The target was a PUA domain-containing protein from Candidatus Marsarchaeota group 2.

Target sequence: MVIKSWANLNFSTTIKYFKLHFISFKLSKQETDRFKVLLDYIGFDKKKDELWVLKIDKHLKAYLLNNKFPLLFEKDNCIFPTVIAAKTFEGYYSEAMVDQGAKPHILNGADLMAPGILSIDLKDSSNIVVIKSEDGAVLAVGRLVKDFIDSLNRKHGKVAENIHYLNDKLYRLLALRRGS

Starting nanobody, numbered sequentially along its chain: QVQLVESGGGLVQAGGSLRLSCAASGRFVSSFNMGWFRQAPGKEREIVGAIDGLTGETYYADSVRGRVTISRDYAQNTVYLQMNSLKPEDTAVYYCAAAIITLPDFVTRPSLYDYWGQGTQVTVSS

Here is the predicted structure of the unmutated complex.
């Protein structure tokens, strides 16, 4: 079953399909330590908390706090926050605010382009950018391109690749994964 | 752990107004989707309205549309339900609920909400 349109799926059938095809596994302490810096930032308690992995396909995994909260995903061996978690990571990643004209394009998977950016707060620790609307709503998670500074200075060209956005395929799978 | 505590319920005359509050505490609650549900005696629990944690978009049930407003104070982690032009039919126990993730088409389903408050009674007298 290919999940491309919500109009063609009922909720109960979609949940049953997801449970049959995607199972999560608890990570060991050693495996969890891969994410130590971020986990320390969010207050992960080694005594109370567990990190779980949901293996969606060969090149896509999600990492769930306590088998419930989707914190991160790994796509093609690169780690990104989920849009679900991005609000809780304020101050950790770079953030870009886009104008109302850019918002519908970002929500349809368009890359982040310099003319649509109202402001950007850069962090030097990663190439990840959380893309937000004027009102502060999280829209997407992107990956800054190598020459993004030039694009910003010229007010023209690509700043970030759109990797994951609200209501995309990954978001829908995570939302429907509910409950054991 | 996530906790939700409702307040502001009580007795009000028809045509009056009431503001319910839901104080949320716990890890990551600022990103959760928040909903208000109500249950009248002998009836099933039903949605009143919801606010998306990521976008701030609101949803309202047809039975209350135009008479209620949901707002959120992120600094205090509190969600409000402002109810105006109250009718005896609005008499119910009102529940605050939180969901880690929802889909726009499923915000009305109680089974998608992960955490629930204890409820607060609203009684609208004629």
């Amino acid at each position: 079953m290919v999940i491309k349109s919500w109009a063609n799926l009922n909720f109960s059938t979609t949940i049953k399909y997801f449970k049959l095809h995607f199972i999560s596994f608890k990570l060991s302490k050693q495996e969890t330590d891969r994410f130590k810096v971020l986990l320390d930032y969010i207050g992960f308690d080694k005594k109370k908390d567990e990190l779980w992995v949901l293996k969606i396909d060969k090149h896509l995994k999600a990492y769930l706090l306590n088998n419930k909260f989707p914190l991160l995903f790994e796509k093609d061996n690169c780690i990104f926050p989920t849009v679900i978690a991005a609000k809780t990571f304020e101050g950790y990643y770079s953030e870009a605010m886009v104008d109302q004209g850019a918002k519908p394009h970002i929500l349809n998977g368009a890359d982040l382009m310099a003319p649509g950016i109202l402001s950007i707060d850069l962090k030097d620790s990663s190439n990840i950018v959380v893309i937000k609307s004027e009102d502060g709503a999280v829209l997407a998670v992107g990956r800054l391109v190598k020459d993004f500074i030039d694009s910003l200075n010229r007010k023209h060209g690509k700043v970030a690749e759109n990797i994951h956005y609200l209501n995309d395929k990954l978001y829908r799978l995570l939302a429907l994964r509910r409950g054991s | 752990q996530v906790q939700l505590v409702e307040s502001g319920g009580g007795l009000v005359q028809a045509g009056g107004s009431l503001r319910l509050s839901c104080a949320a505490s716990g890890r990551f609650v600022s990103s959760f989707n928040m909903g208000w549900f109500r249950q009248a005696p002998g009836k099933e629990r039903e949605i009143v309205g919801a606010i998306d944690g990521l976008t701030g978009e609101t949803y309202y049930a047809d039975s209350v549309r135009g008479r209620v407003t949901i707002s959120r104070d992120y600094a205090q982690n509190t969600v409000y339900l402002q109810m105006n032009s109250l009718k005896p039919e609005d008499t119910a126990v009102y529940y605050c609920a939180a969901a880690i993730i929802t889909l726009p088409d499923f915000v009305t389903r109680p089974s998608l909400y992960d955490y629930w408050g204890q409820g607060t009674q609203v009684t609208v007298s004629s």

All structures and binding effects described here were computed, and none was measured.

As a variant of the starting design, the Thr55Met/Phe106Trp/Leu112Asp mutant was predicted to be a weaker binder and was set aside. Met55, in CDR2, reached the target's Leu107, Leu139 and Leu166, a surface that threonine had only skimmed. In CDR3, however, both Trp106 and Asp112 lost contact with the target's Phe11, and the backbone hydrogen bond from the binder's Thr102 to the target's Tyr171 disappeared. These losses may have outweighed the gain.

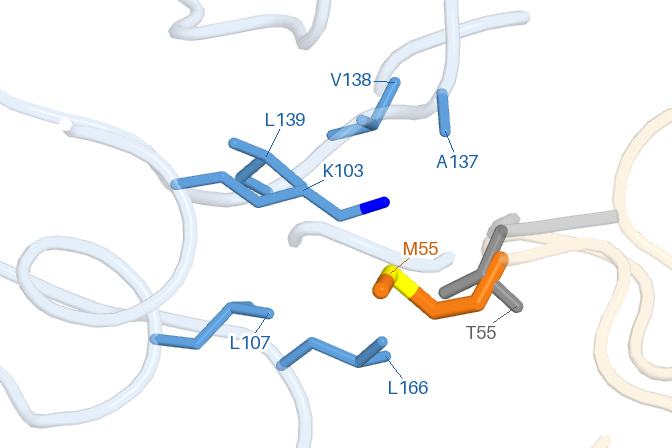
Thr55Met beside target Leu107, Leu139 and Leu166, with the old side chain gray, the new one orange and target residues blue. Throughout, dashed lines are the polar contacts of just the one model drawn; a bond that most other predictions lack is treated as absent in the text.

The Gly53Glu/Ile101Trp mutant's predicted affinity decreased sharply, and it was dropped with no reliable binding mode. Gly53 in CDR2 had made a backbone hydrogen bond to the target's Lys87, while Ile101 in CDR3 had nestled among the target's Pro70, Ile84, Tyr171, Leu174 and Ala175. Either larger side chain could have crowded its site.

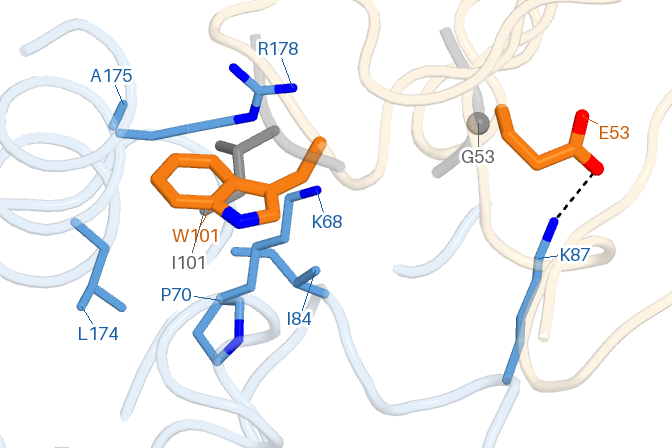
Ile101Trp and Gly53Glu with target Pro70, Ile84, Lys87 and Leu174.

For Leu54Phe/Leu112Lys, the prediction was little change in binding, and the starting design was retained. In CDR2, Phe54 kept the target's Ile84 and exchanged Leu166 for Val83. Lys112 gave up leucine's contacts with the target's Phe11 and Arg178 and only grazed Gly179. The nanobody shifted on the target, perhaps accommodating both changes.

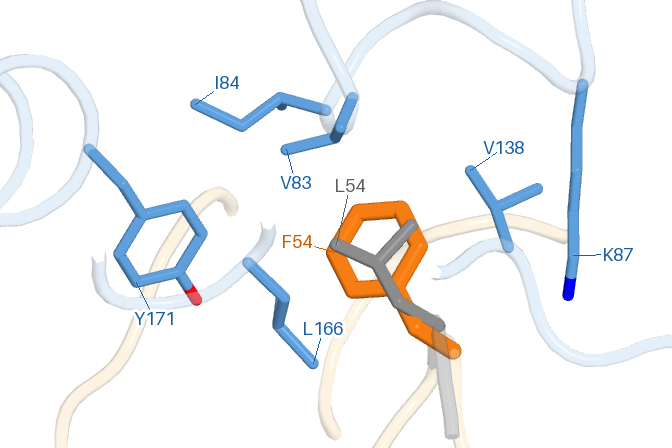
Leu54Phe with target Val83, Ile84 and Leu166.

The Gly56Leu/Leu112Phe mutant was predicted to bind more strongly than the starting design and became the best design so far. Leu56 in CDR2 added only a glancing contact with the target's Asp135. Phe112 left the target's Phe11, lay against Arg178 and Gly179, and formed a backbone hydrogen bond to Arg178. Aromatic rings pair well with arginine, which may have helped, although neither mutation was tested alone.

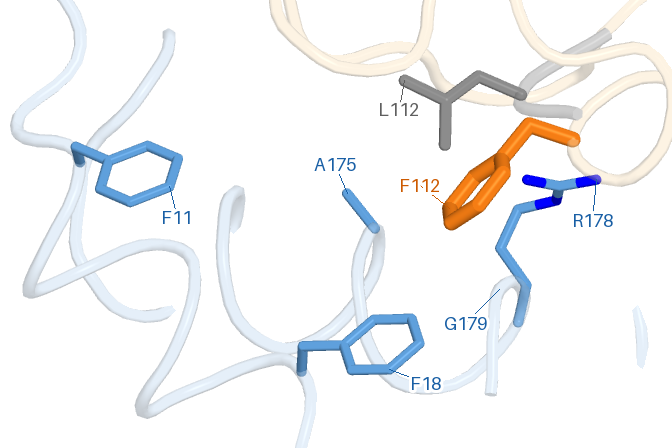
Leu112Phe with target Phe11, Arg178 and Gly179.

As a variant of this new design, Ile101Val/Tyr113Glu was a much weaker binder by prediction and was discarded. No dependable complex emerged. Valine removed a carbon from the side chain filling the hydrophobic pocket around the target's Ile84 and Leu174. Tyr113 had only brushed the target's Arg178, but replacing its ring with a charge may have unsettled CDR3.

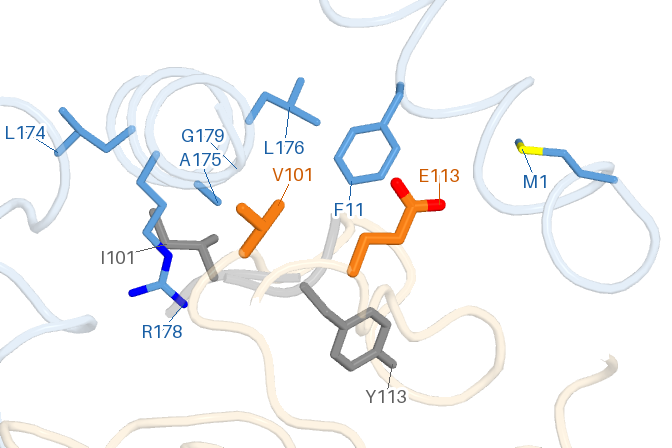
Ile101Val and Tyr113Glu with target Leu174, Ala175 and Arg178.

The Leu54Tyr/Tyr115Val mutant's computed affinity fell steeply, and it was not kept. Tyr54 preserved contacts with the target's Ile84 and Leu166 and added a backbone hydrogen bond to Val138. Val115, at the end of CDR3, lost a faint contact with the target's Lys68, and the binder's Ser31 left the target's Lys87. These modest changes did not explain so large a drop.

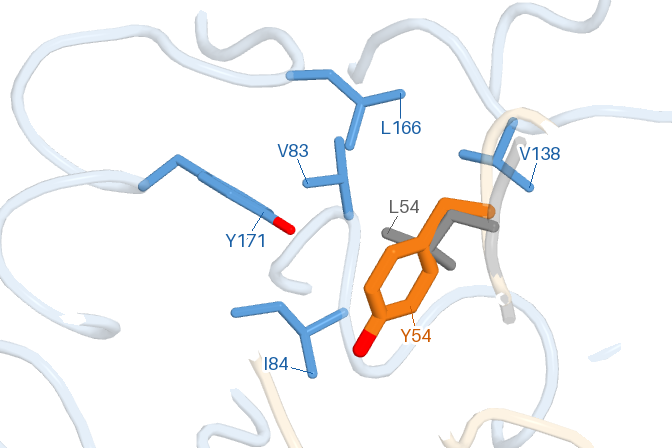
Leu54Tyr with target Ile84, Val138 and Leu166.

For Leu54Phe/Ser111Asn, the prediction was worse binding, so neither mutation was adopted. Phe54 held the target's Ile84 but lost Leu166, and the binder's Gly53 lost its hydrogen bond to the target's Lys87. Asn111 in CDR3, like serine, stayed at the fringe near the target's Arg178. Since Phe54 had appeared earlier without a net penalty, its effect may have depended on the accompanying mutations.

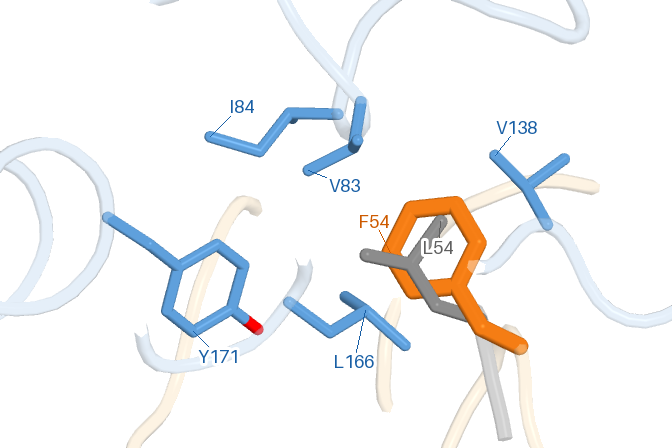
Leu54Phe with target Ile84 and Leu166.

The Phe28Tyr/Leu54Gly mutant was predicted to bind more weakly than the best design so far and was set aside. Tyr28 in CDR1 stayed against the target's Leu65, Phe69 and Thr88 and gained a hydrogen bond to the Ile42 backbone. Gly54 bonded to the target's Val138 backbone but had no side chain to cover Ile84 and Leu166, and the binder's Gly53 again let go of the target's Lys87. The new hydrogen bonds apparently did not repay these losses.

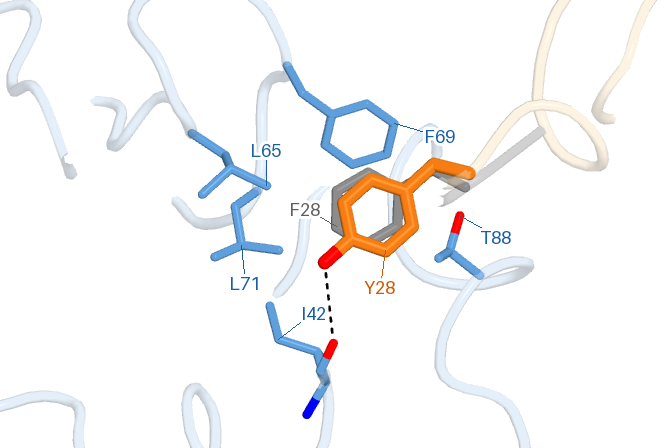
Phe28Tyr with target Ile42, Leu65, Phe69 and Thr88.

As a variant of the best design so far, Arg27Tyr/Ile100Thr/Ile101Phe was a far weaker binder in the model, lacked a credible placement and was dropped. Tyrosine could not reproduce the salt bridge from Arg27 in CDR1 to the target's Asp49. In CDR3, Thr100 put a smaller, polar group where isoleucine had met the target's Lys68 and Phe69, and Phe101 brought a rigid ring to the pocket. Any of these could have been responsible.

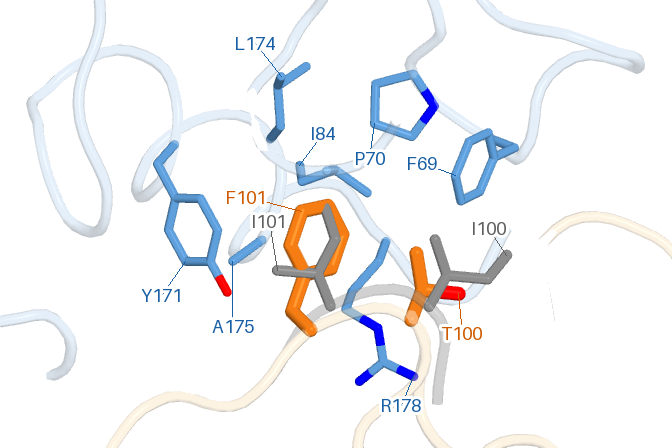
Ile101Phe and Ile100Thr with target Phe69, Ile84 and Leu174.

The Ser31Ile/Thr55Val/Pro104Trp mutant's predicted affinity decreased greatly, and it too was discarded without a reliable pose. Ser31 in CDR1 had rested against the target's Lys87, where isoleucine may have been too bulky. Thr55 had just reached the target's Ala137 and Leu166. Pro104 had no persistent contact in the parent design, but its ring may have helped shape CDR3.

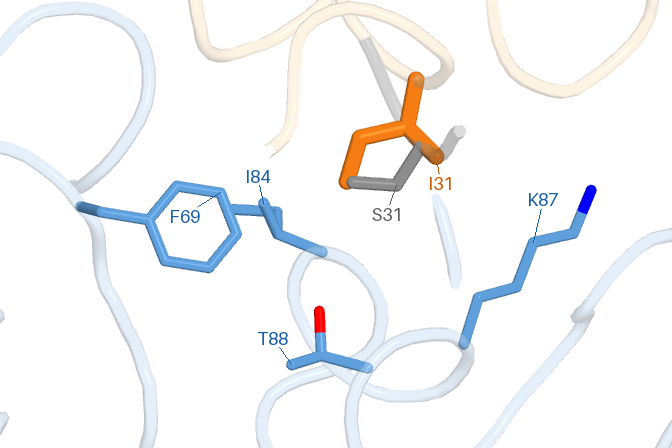
Ser31Ile with target Ile84, Lys87 and Thr88.

For Arg27Lys/Asp114Trp, the prediction was much worse binding, with no trustworthy complex, and the mutant was dropped. Arg27 had paired with the target's Asp49 and hydrogen-bonded to the Gly43 backbone. Lysine kept the charge but lacked the reach and multiple donors of arginine. Trp114 removed the CDR3 carboxylate that had paired with the target's Arg178, so two salt bridges were at stake together.

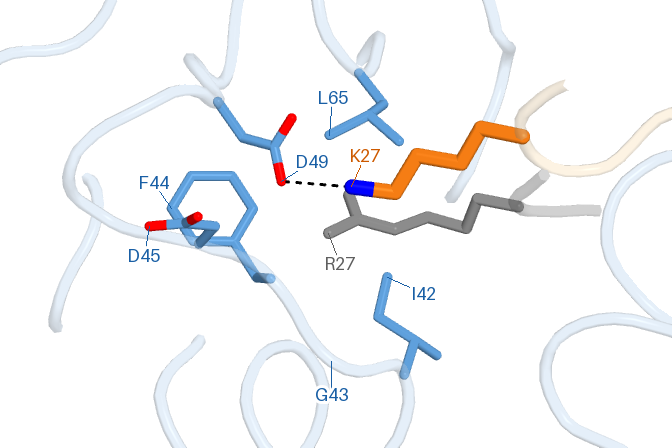
Arg27Lys with target Gly43 and Asp49.

The Thr102Leu/Phe106Gln mutant was predicted to bind more strongly than the best design so far and replaced it. Leu102 kept the backbone hydrogen bond to the target's Tyr171 and added a hydrophobic contact with Trp6. Gln106 only skimmed the target's Ala175 and Leu176, whereas phenylalanine had leaned on Leu176. In CDR1, Phe28 gained the target's Phe89 and Ser31 hydrogen-bonded to the target's Thr88. These gains seemed to outweigh the loss of the target's Lys87 by Gly53 and of its Leu166 by Leu54.

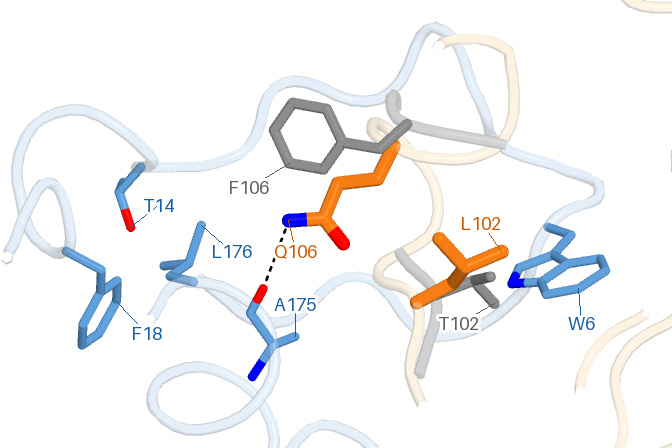
Phe106Gln and Thr102Leu with target Trp6, Ala175 and Leu176.

As a variant of that design, Asn33His/Leu54Tyr/Tyr59Asp was predicted to be a much weaker binder and was not kept. His33 in CDR1 traded the target's Trp6 for a hydrogen bond to Tyr171, and Asp59 in CDR2 traded the target's Leu9 for residues Ile3 to Ser5. Tyr54 gained the target's Leu166 but lost Val83 and the Val138 backbone bond that leucine had by then acquired. The binder's Phe28 and Ser31 also lost their recent gains, suggesting that new contacts near the target's N-terminus were a poor exchange.

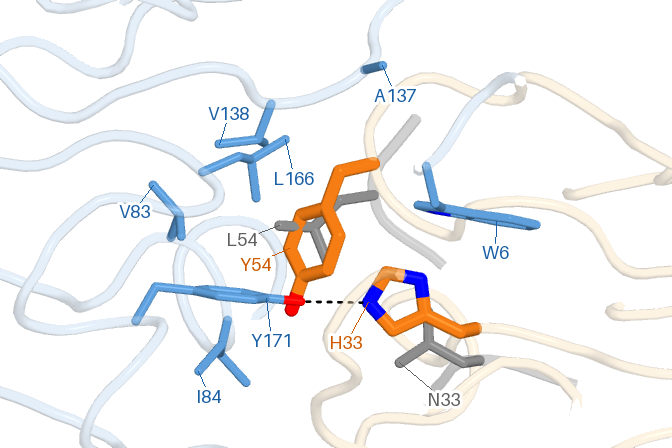
Leu54Tyr and Asn33His with target Trp6, Val83, Val138 and Tyr171.

The Phe28Ala/Leu102Phe mutant's predicted affinity dropped sharply, no convincing binding mode remained, and it was discarded. Alanine removed the ring that had covered the target's Leu65, Phe69, Thr88 and Phe89, a plausible cause. Phenylalanine may also have fitted less well than leucine beside the target's Trp6.

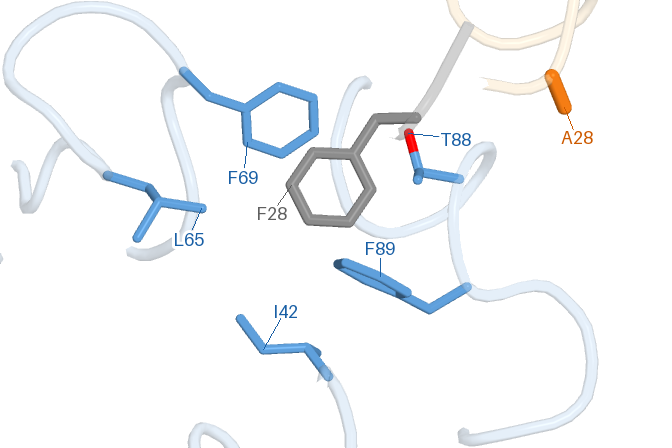
Phe28Ala, laid onto the earlier design's pose, with target Leu65, Phe69, Thr88 and Phe89.

For Leu54Val/Leu102His/Asp105Lys, the prediction was far worse binding, and the mutant was set aside. The shorter Val54 contacted the target's Val138 and Leu166 but no longer Val83 or Ile84. His102 kept its backbone bond to the target's Tyr171 but lost Trp6, and Lys105 in CDR3 lost aspartate's marginal contacts. The binder's Phe28 and Ser31 loosened as well. Reduced hydrophobic coverage may have contributed.

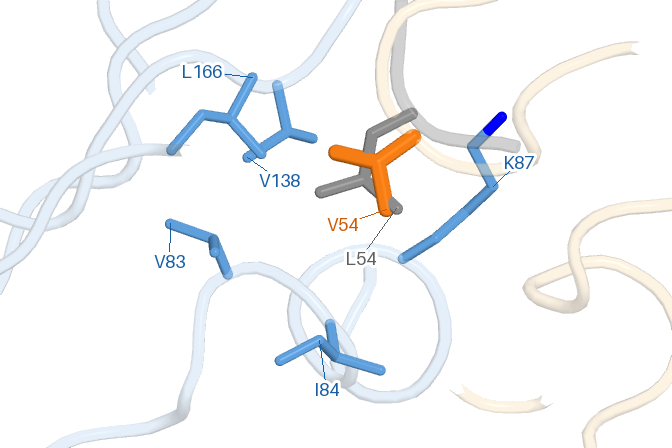
Leu54Val with target Val83, Ile84, Val138 and Leu166.

The Phe28Met/Leu56Tyr/Ile101Val mutant was predicted to bind more weakly than the best design so far and was not adopted. Tyr56 settled against the target's Gly136, but Met28 lost the target's Leu65 and Phe89, and Val101 lost its Leu174. The binder's Ser31 also withdrew from the target's Lys87 and Thr88. Both hydrophobic sites appeared underfilled, although the surviving pose showed that Val101 did not always abolish the modelled complex.

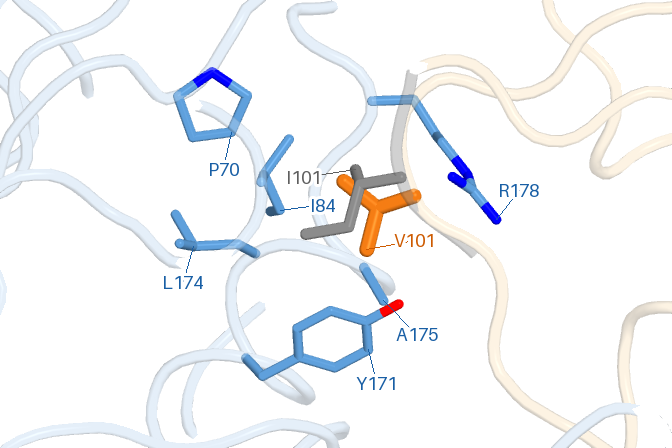
Ile101Val with target Ile84, Tyr171, Leu174 and Ala175.

As a variant of the best design so far, Phe32Leu/Thr55Ser/Gln106Glu was predicted to be a stronger binder and was carried forward. Glu106 formed a salt bridge with the target's Arg178, which neutral glutamine could not do. Position 32 in CDR1 made no lasting contact before or after. Ser55 sat more lightly on the target's Ala137, while the binder's Leu54 regained the target's Leu166 and Leu56 settled onto its Gly136 and Ala137. The charge pair and closer CDR2 fit plausibly outweighed the losses, which included hydrogen bonds to the target's Gly43 and Tyr171.

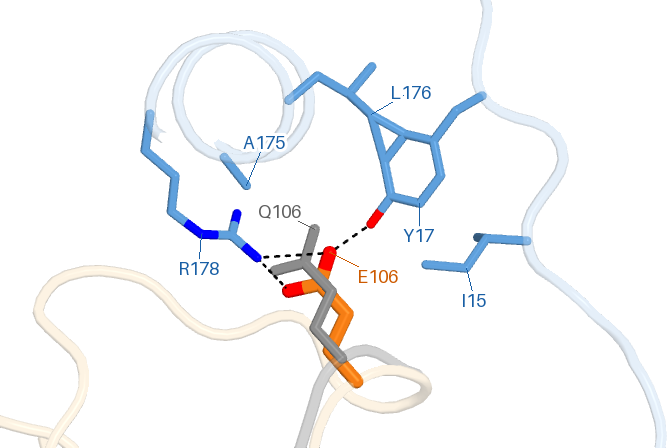
Gln106Glu with target Ala175, Leu176 and Arg178.

This mutant was the best design overall, with a confidently modelled interface and far better predicted binding than the start. It carried Phe32Leu, Thr55Ser, Gly56Leu, Thr102Leu, Phe106Glu and Leu112Phe.

Final sequence: QVQLVESGGGLVQAGGSLRLSCAASGRFVSSLNMGWFRQAPGKEREIVGAIDGLSLETYYADSVRGRVTISRDYAQNTVYLQMNSLKPEDTAVYYCAAAIILLPDEVTRPSFYDYWGQGTQVTVSS

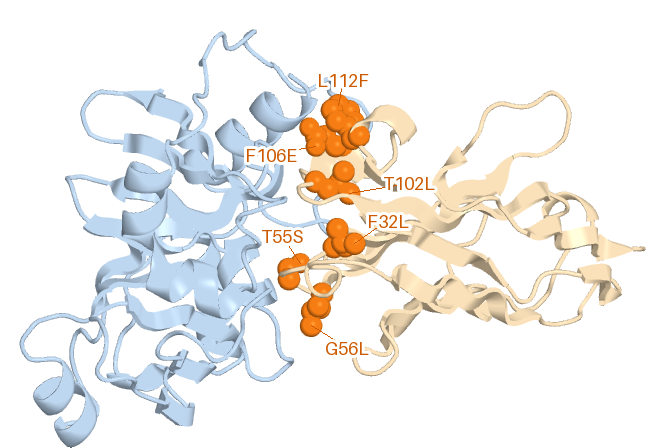
The final complex, with the target pale blue, the binder pale orange and side chains that differ from the start as orange spheres.

Because mutations were always combined, the preferences at single positions remained inferences. The predictions favored three hydrophobic anchors on the binder: phenylalanine at 28 against the target's Leu65, Phe69, Thr88 and Phe89; leucine at 54 against its Val83, Ile84 and Leu166; and isoleucine at 101 among its Ile84, Tyr171, Leu174 and Ala175. The binder's Ile100, Leu103 and Pro104 extended the CDR3 contact, and leucine suited positions 56 and 102.

Around these anchors, the predictions favored the binder's Arg27 opposite the target's Asp49, a small hydrogen-bonding serine at 31 beside the target's Lys87 and Thr88, and both glutamate at 106 and phenylalanine at 112 around the target's Arg178. They argued against shrinking any anchor, placing rings at 101 or 102, using tyrosine at 54, replacing Arg27, or giving up hydrophobic contact for extra hydrogen bonds.